Reading an antibody interface with SsgB, one mutation at a time

The starting design was an antibody Fv, a pair of heavy and light variable domains, modelled against the sporulation-specific cell division protein SsgB from Streptosporangiales. The structures and binding effects described here were a prediction model's best guesses, and none was measured.

Target: MSSSGTSITCEVGLQLIVPDRAPVPLVARLDYSVDDPYAIRAAFHVGDDEPVEWIFARELLTVGIIRETGEGDVRIWPSQDGKERMVNIALSSPFGQARFHAQVAPLSEFLHRTYELVPAGQESDYIDIDAEIAEHLS

Starting design: VH: QVQLVQSGAEVKKPGASVKVSCKAFGYNFRYSYIHWVRQAPGQGLEWVGWIYPSRGRTNYAQKFQGRVTMTRDTSISTAYMELSRLRSDDTAVYYCARQYGGPKILAIWGQGTMVTVSS VL: DIQMTQSPSSVSASVGDRVTIACRASESVSNKLNWYQQRPGKAPQLLIYAASNLLSGVPSRFSGSGSGTDFTLTINSLQPEDFATYYCQQDYSEPWTFGGGTKLEIK

Modelled complex:
Amino acid sequence: MSSSGTSITCEVGLQLIVPDRAPVPLVARLDYSVDDPYAIRAAFHVGDDEPVEWIFARELLTVGIIRETGEGDVRIWPSQDGKERMVNIALSSPFGQARFHAQVAPLSEFLHRTYELVPAGQESDYIDIDAEIAEHLS
Amino acid sequence: QVQLVQSGAEVKKPGASVKVSCKAFGYNFRYSYIHWVRQAPGQGLEWVGWIYPSRGRTNYAQKFQGRVTMTRDTSISTAYMELSRLRSDDTAVYYCARQYGGPKILAIWGQGTMVTVSS
Amino acid sequence: DIQMTQSPSSVSASVGDRVTIACRASESVSNKLNWYQQRPGKAPQLLIYAASNLLSGVPSRFSGSGSGTDFTLTINSLQPEDFATYYCQQDYSEPWTFGGGTKLEIK
């Protein structure tokens, strides 16, 4: 996991759940930036192919590791693998569905670091709404 | 269900501006790019640009730079495209389309808005 | 800008025929090539992404192939609902560009 005064990046090992097949191990890169303080970017690396990037609310992941939640094309819910606390991430699209299975601990650590950078409820302090409006009007 | 609903047809004179709206349903509007694509009568498709609603960030094809402005209102899940200094060759159907969160594909399109520019 | 050239510009065919549409990019777009169907008065509908992947719900008589600069859309056993205009589109480099279209007409 790496961080700066404006961003947090980490890599998390997880498994792609394939029906009737052994799970496929892969790595996701999670990115958070003060420049988009409500969002997490998750890039899923399968082999040498271009990563598949998804963007969703930070709060969605925070809630999803505790209880089932969803927002449009993204569902996140907790589960258990023996004594290990796990989280499931399901992504839906016109080309199909994918489900990922990951340990909670690395995701909790990532979230903790993002909340140290921008506390919950303070995200609007990092958005310059007037500058965004001016940029689009010019 | 996921859909995009656009504002109605517009008739404008040369030199005027037009603002087309695109309201999103069924997904989190903030985190998917909205693209704008136009089609002149009897012609093919032409990419205008995109907007990322969360930050309002935009990218326009060079041909439209300086005349197009894309904005959004996240409180009502609506994207806008404004084209200024209209001329007759801007007559086209203007579509909005959602870039899907994973691959960079345009799987969901609005119904289109006909903009006619005539004197 | 990457130019996309489609051929033929139109084709007449009968129900049950096999039709092949070509798309050529002015420079490599890897596999970043999409195919759309557009019926008169309707928005384009995505059929194929990443050169060869059918969108969910698209009939298996549609197939795509190619990489780099040369791509093909094939329709096996043409059906009445397939008479439309078809567009290729690259998403490798902005600005995203479309082919000029191929109108498929009933013979």

Binder residues carry the prefix H: for heavy or L: for light, and target residues have no prefix. Numbering is sequential along each chain and follows no antibody scheme.

The heavy chain made most of the contacts. In its first binding loop, CDR-H1, H:Y31 lay on a hydrophobic patch and H:N28 met E71. CDR-H2 faced the acidic D35 and D36. CDR-H3 reached D73 and, together with the light chain, surrounded the target loop bearing P94 and F95. Each variant was compared with the parent sequence, meaning the best design up to that point.

The first mutation, H:Y31I, replaced the tyrosine resting on A39, I55, F56 and A57. Predicted binding was essentially unchanged, and the parent sequence stayed. Isoleucine touched the same residues, suggesting that a branched hydrophobic side chain could cover this patch about as well.

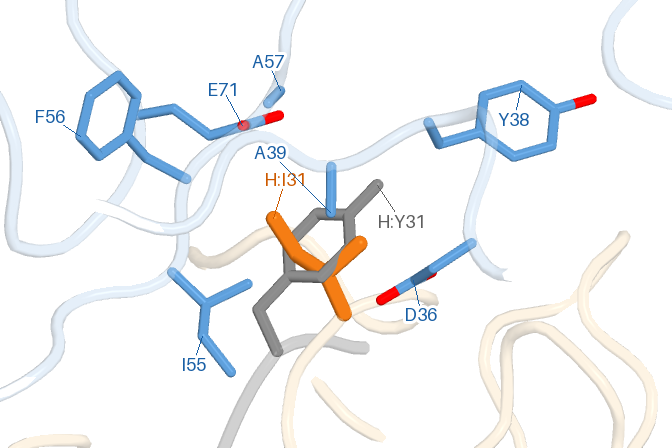
H:Y31I, with the old side chain in gray, the new one in orange, and target residues including A39, I55, F56 and A57 in blue. The close-ups each come from a single predicted structure, whose polar contacts are dashed; the text goes by what most predictions agree on, which may be fewer bonds.

H:Y31D exchanged the same patch-covering tyrosine for aspartate. This variant was far less likely to bind, by the model. No reliable pose emerged, so its contacts could not be read. A plausible reason was the cost of stripping water from a carboxylate to set it against nonpolar surface.

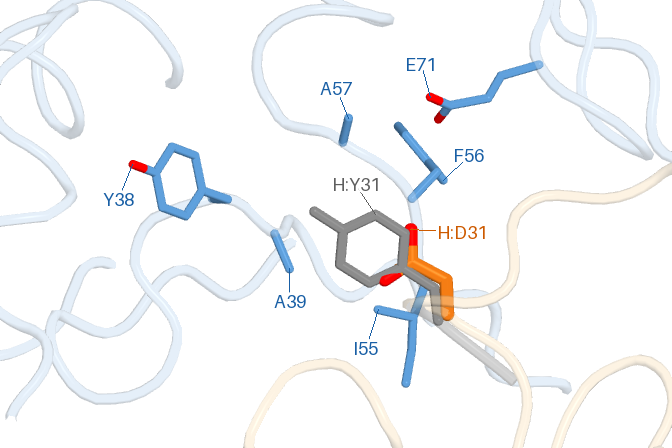
H:Y31D laid onto the parent's pose, near A39, I55, F56 and A57.

In CDR-H3, H:P103N replaced a proline that leaned on F95. The modelled interface improved greatly, and this became the parent sequence. Asparagine lay against V52 and E53 and hydrogen-bonded to the E53 backbone. Nearby, the H:G102 backbone gained a hydrogen bond to E53, and H:Y100 reached W54 and F95, although CDR-H2 lost some packing. Removing proline's constraint may have let the loop settle along the target strand.

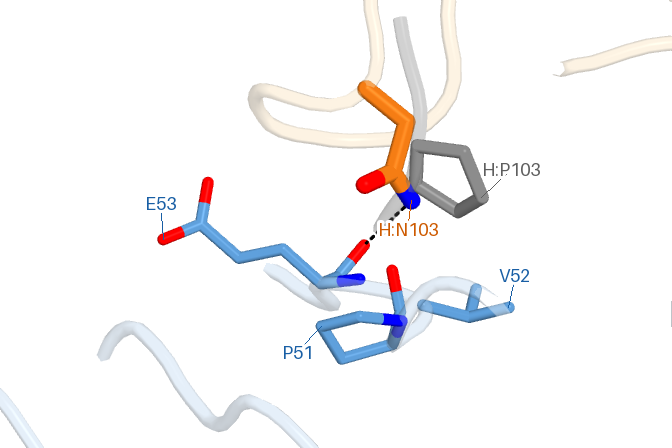
H:P103N beside P51, V52 and E53, with the old binder laid onto the new pose.

H:R57A trimmed a CDR-H2 arginine that had no consistent contact with SsgB. The prediction hardly moved, and the mutation was not kept. Alanine found no partner either, so this side chain appeared to contribute little.

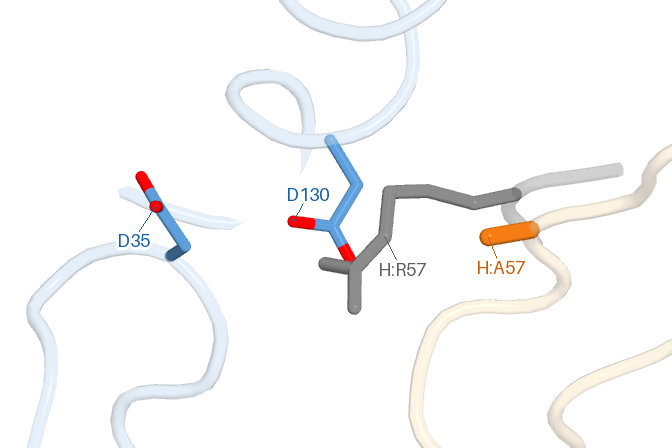
H:R57A with D35 and D130.

H:R55G removed a nearby arginine that hydrogen-bonded to the backbone of D35. By the model, binding was about as likely as before, and arginine stayed. Glycine made no lasting contact, which suggested that the hydrogen bond was dispensable, perhaps because water could replace it.

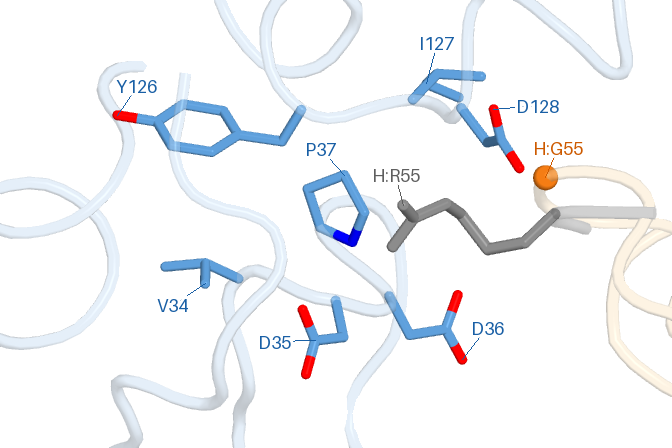
H:R55G near D35, D36 and Y126.

H:Y31M put methionine in place of the tyrosine on A39, I55, F56 and A57. Predicted binding held level, leaving the parent sequence as it was. Methionine covered those residues and Y38 as well. Its flexibility may have offset any benefit from the wider reach.

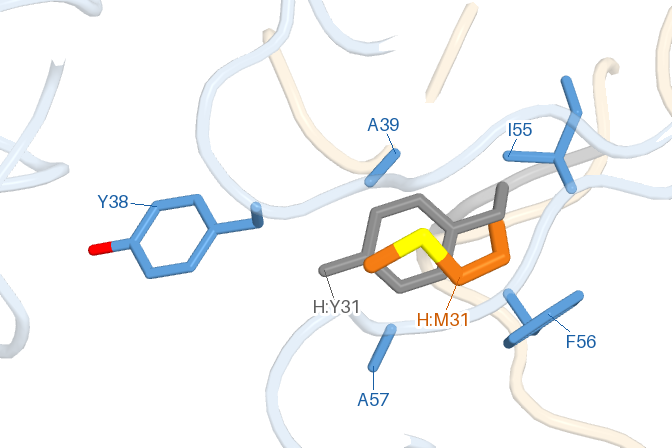
H:Y31M with Y38, A39, I55, F56 and A57.

On the light chain, L:S56L altered a serine whose backbone hydrogen-bonded to that of P94. The modelled interface was neither better nor worse, and serine was retained. Leucine preserved the bond, which needed no particular side chain, and also touched G96, while H:N103 lost its hydrogen bond to E53.

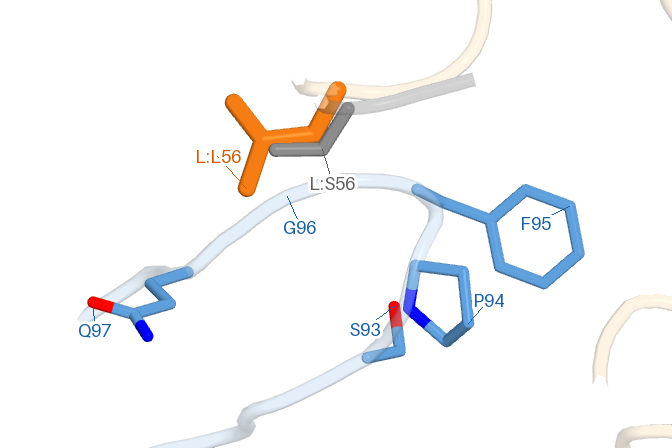
L:S56L beside P94, F95 and G96.

H:N28K replaced the asparagine that lay against E71 and hydrogen-bonded to it. Predicted binding was weaker. Lysine formed a salt bridge with E71 but lost the packing, and H:Y100 slipped off W54. An ion pair at the end of a long, mobile side chain was probably worth less than the close fit of a short amide.

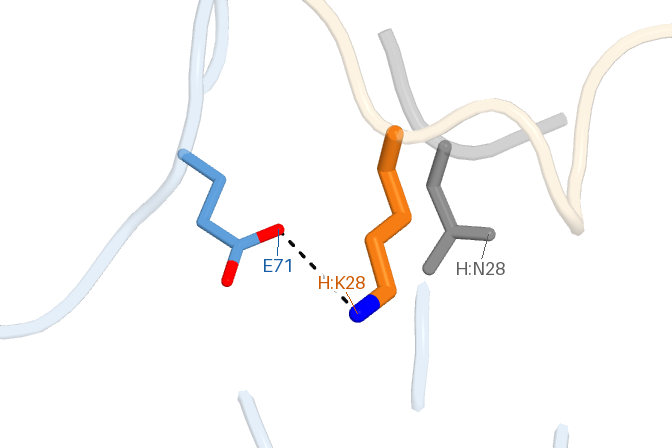
H:N28K and E71.

H:Y100E substituted glutamate for the CDR-H3 tyrosine touching W54, S93, P94 and F95. The modelled interface deteriorated. Glutamate held on to only P94 and F95, and H:I108 lost its packing against P94. The likely costs were the missing ring and a charge brought into a closely packed site.

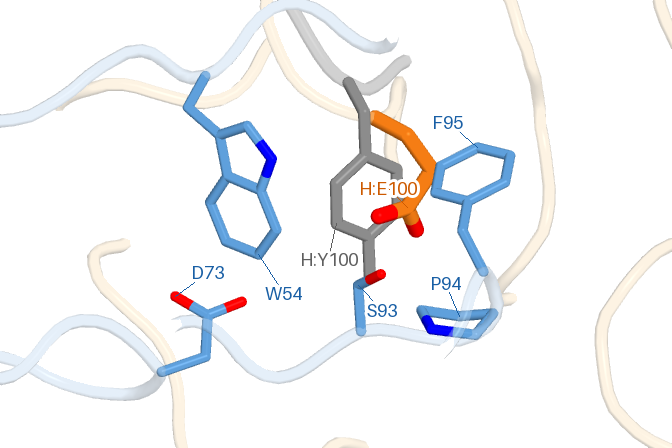
H:Y100E among W54, D73, S93, P94 and F95.

Next door, H:G101W placed a tryptophan where glycine had only grazed E53 and I55. The model made this variant less likely to bind. Tryptophan did pack against E53 and W54, but H:G102 and H:N103 both lost their hydrogen bonds to E53. Its bulk seemed to pry the neighboring residues away from the strand.

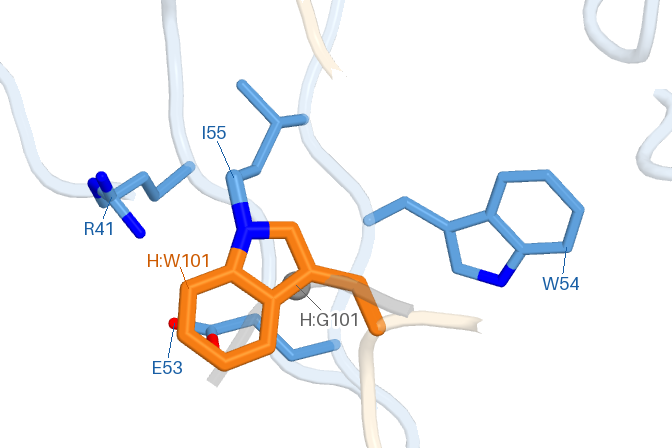
H:G101W with R41, E53, W54 and I55.

H:I105P changed a CDR-H3 isoleucine resting on F95 to proline. Predicted binding was stronger, and the mutation joined H:P103N in the parent sequence. Proline still touched F95. H:G102 now bonded to E53 backbone to backbone, and H:R55 regained its packing on D35 and D36, while H:N103 gave up its bond to E53 and H:Y100 left W54. Proline may have steadied a useful loop shape here, even though removing one at H:103 had helped.

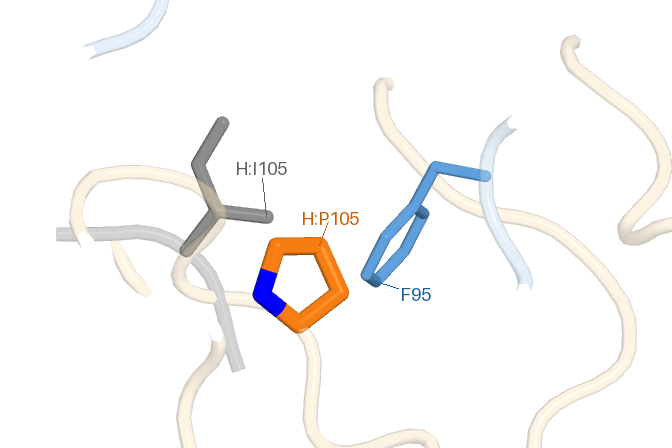
H:I105P and F95.

At the base of CDR-H3, H:R98N replaced the arginine that formed a salt bridge with D73. The result was weaker predicted binding. Asparagine made no steady contact, H:Y100 and H:N103 came off F95, and the H:G102 backbone bond disappeared. Contacts gained elsewhere did not compensate. The salt bridge probably helped position the whole loop.

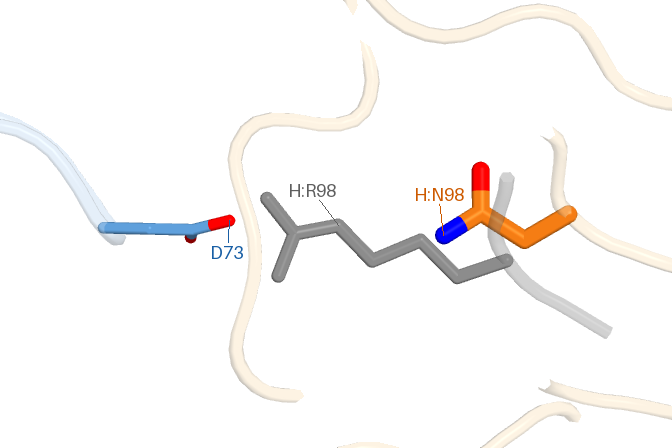
H:R98N and D73.

H:Y100D put aspartate in place of the tyrosine, which in this parent lay on S93, P94 and F95. The modelled interface deteriorated sharply. Aspartate hydrogen-bonded to S93 and touched F95, but it lost P94 and sat close to the negative D73. Repulsion likely compounded the loss of the ring, and the longer glutamate may have had more freedom to avoid it.

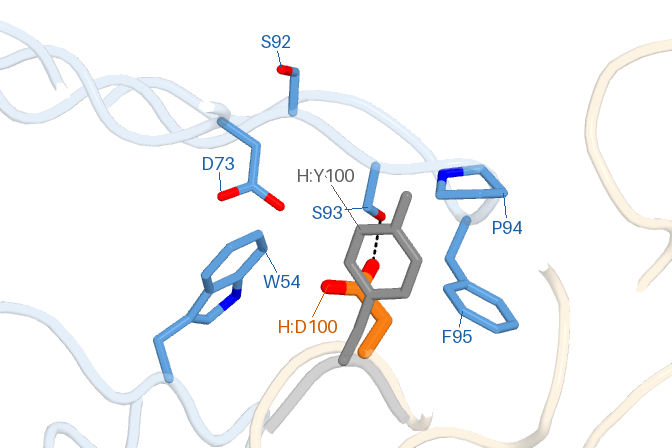
H:Y100D among D73, S93, P94 and F95.

H:I108L swapped an isoleucine that just brushed P94 for its isomer. There was no appreciable change in predicted binding, so isoleucine remained. Leucine had no regular contact with the target, consistent with a minor role for this position.

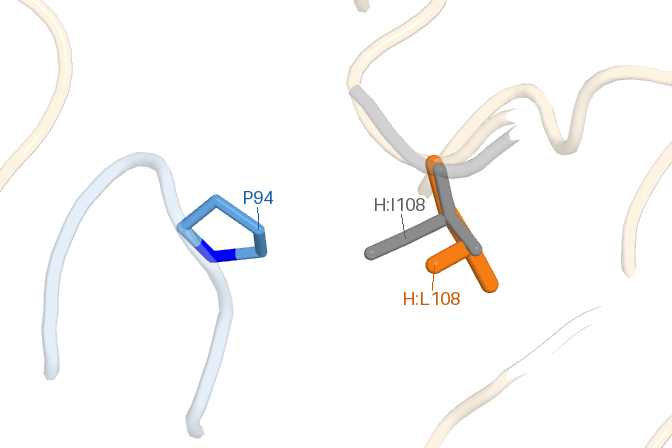
H:I108L and P94.

H:R55H revisited the CDR-H2 arginine, now lying against D35 and D36 and bonded to the D35 backbone. The variant was about as likely to bind as its parent, by the model, and was set aside. Histidine touched only D36, with small gains and losses elsewhere. As with glycine, the result implied that arginine was not needed here despite its acidic neighbors.

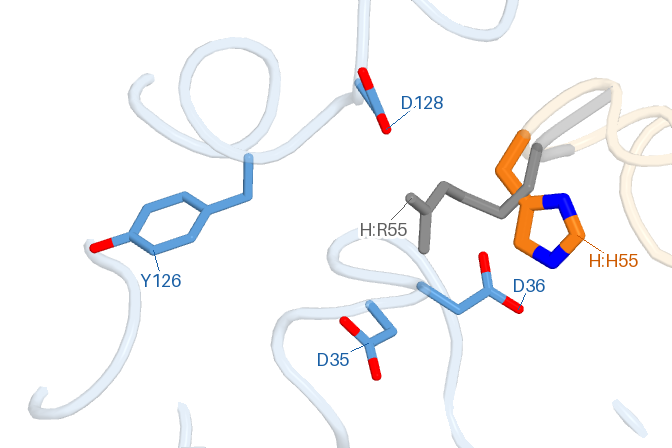
H:R55H near D35, D36, Y126 and D128.

H:Y31F removed the hydroxyl from a tyrosine that by now hydrogen-bonded to the Y38 backbone and covered Y38, A39, I55, F56 and A57. The modelled interface improved, and the mutation was carried forward. Phenylalanine kept all the packing without the hydrogen bond, so the contacts alone did not explain the gain. Since isoleucine and methionine had only matched tyrosine in earlier parents, the patch may have preferred a side chain that was both aromatic and wholly nonpolar.

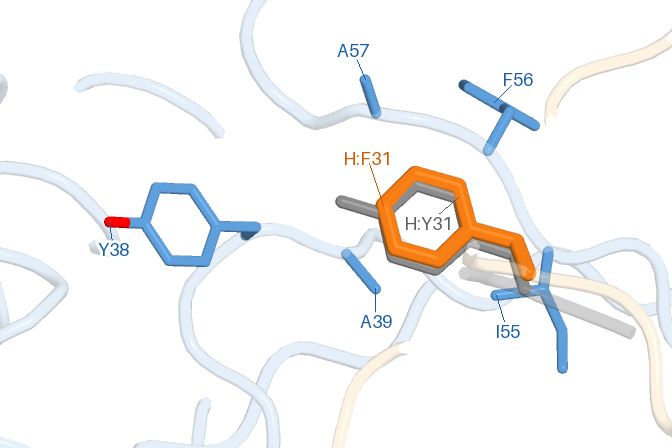
H:Y31F with Y38, A39, I55, F56 and A57.

H:Y100K introduced lysine where tyrosine contacted D73, S93, P94 and F95. Predicted binding was much weaker, and the model could not place the binder with confidence. A positive charge was thus no remedy, even near D73. Taken with glutamate and aspartate, this suggested that the site called for a broad, uncharged side chain.

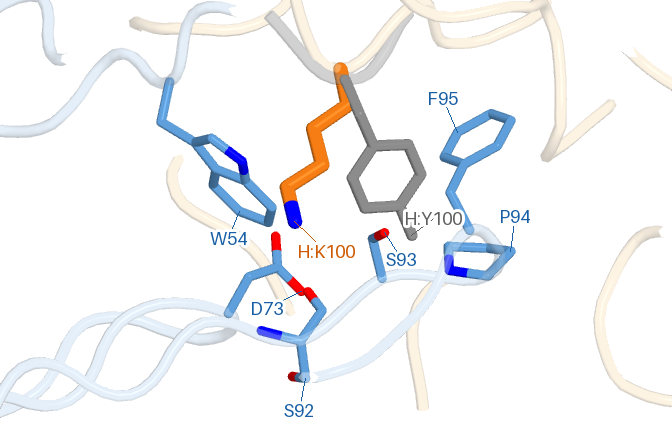
H:Y100K laid onto the parent's pose, near D73, S93, P94 and F95.

The best design overall was H:Y31F + H:P103N + H:I105P. Its interface was confidently modelled, and its predicted binding was far stronger than that of the starting design.

Final design: VH: QVQLVQSGAEVKKPGASVKVSCKAFGYNFRFSYIHWVRQAPGQGLEWVGWIYPSRGRTNYAQKFQGRVTMTRDTSISTAYMELSRLRSDDTAVYYCARQYGGNKPLAIWGQGTMVTVSS VL: DIQMTQSPSSVSASVGDRVTIACRASESVSNKLNWYQQRPGKAPQLLIYAASNLLSGVPSRFSGSGSGTDFTLTINSLQPEDFATYYCQQDYSEPWTFGGGTKLEIK

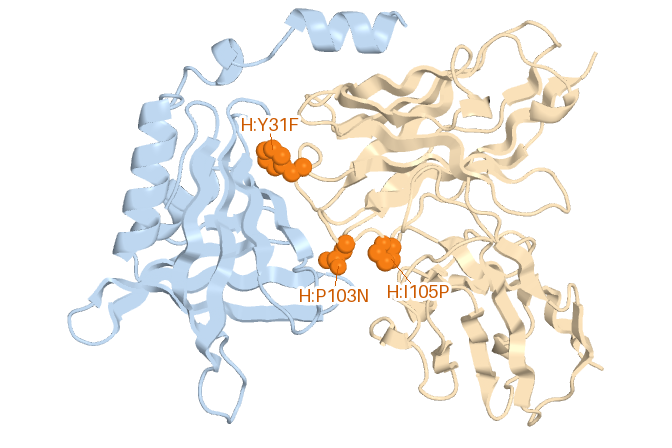
The whole final complex, with SsgB in pale blue, the binder in pale orange, and side chains that differ from the start as orange spheres.

Taken together, the predictions favored a binder that covered two hydrophobic areas of SsgB. The patch of Y38, A39, I55, F56 and A57 was best served by phenylalanine at H:31, with other sizable hydrophobic residues tolerated. The P94 and F95 loop was enclosed by H:Y100, H:P105 and H:A107, together with L:L46, L:Y49 and L:L55. CDR-H3 did best with glycine at H:101, asparagine at H:103 and proline at H:105, a combination that set the H:G102 backbone against that of E53.

Among polar contacts, the model favored arginine at H:98 for D73 and a short amide at H:28 for E71. H:Y52 and H:S54 hydrogen-bonded to D36, and L:K32 paired with E50, but these were never varied. Positions H:55, H:57, H:108 and L:56 tolerated the substitutions tried. The changes to avoid, by these predictions, were an acid at H:31, a charge of either sign at H:100, bulk at H:101, a return to proline at H:103, lysine at H:28 and loss of the salt bridge at H:98.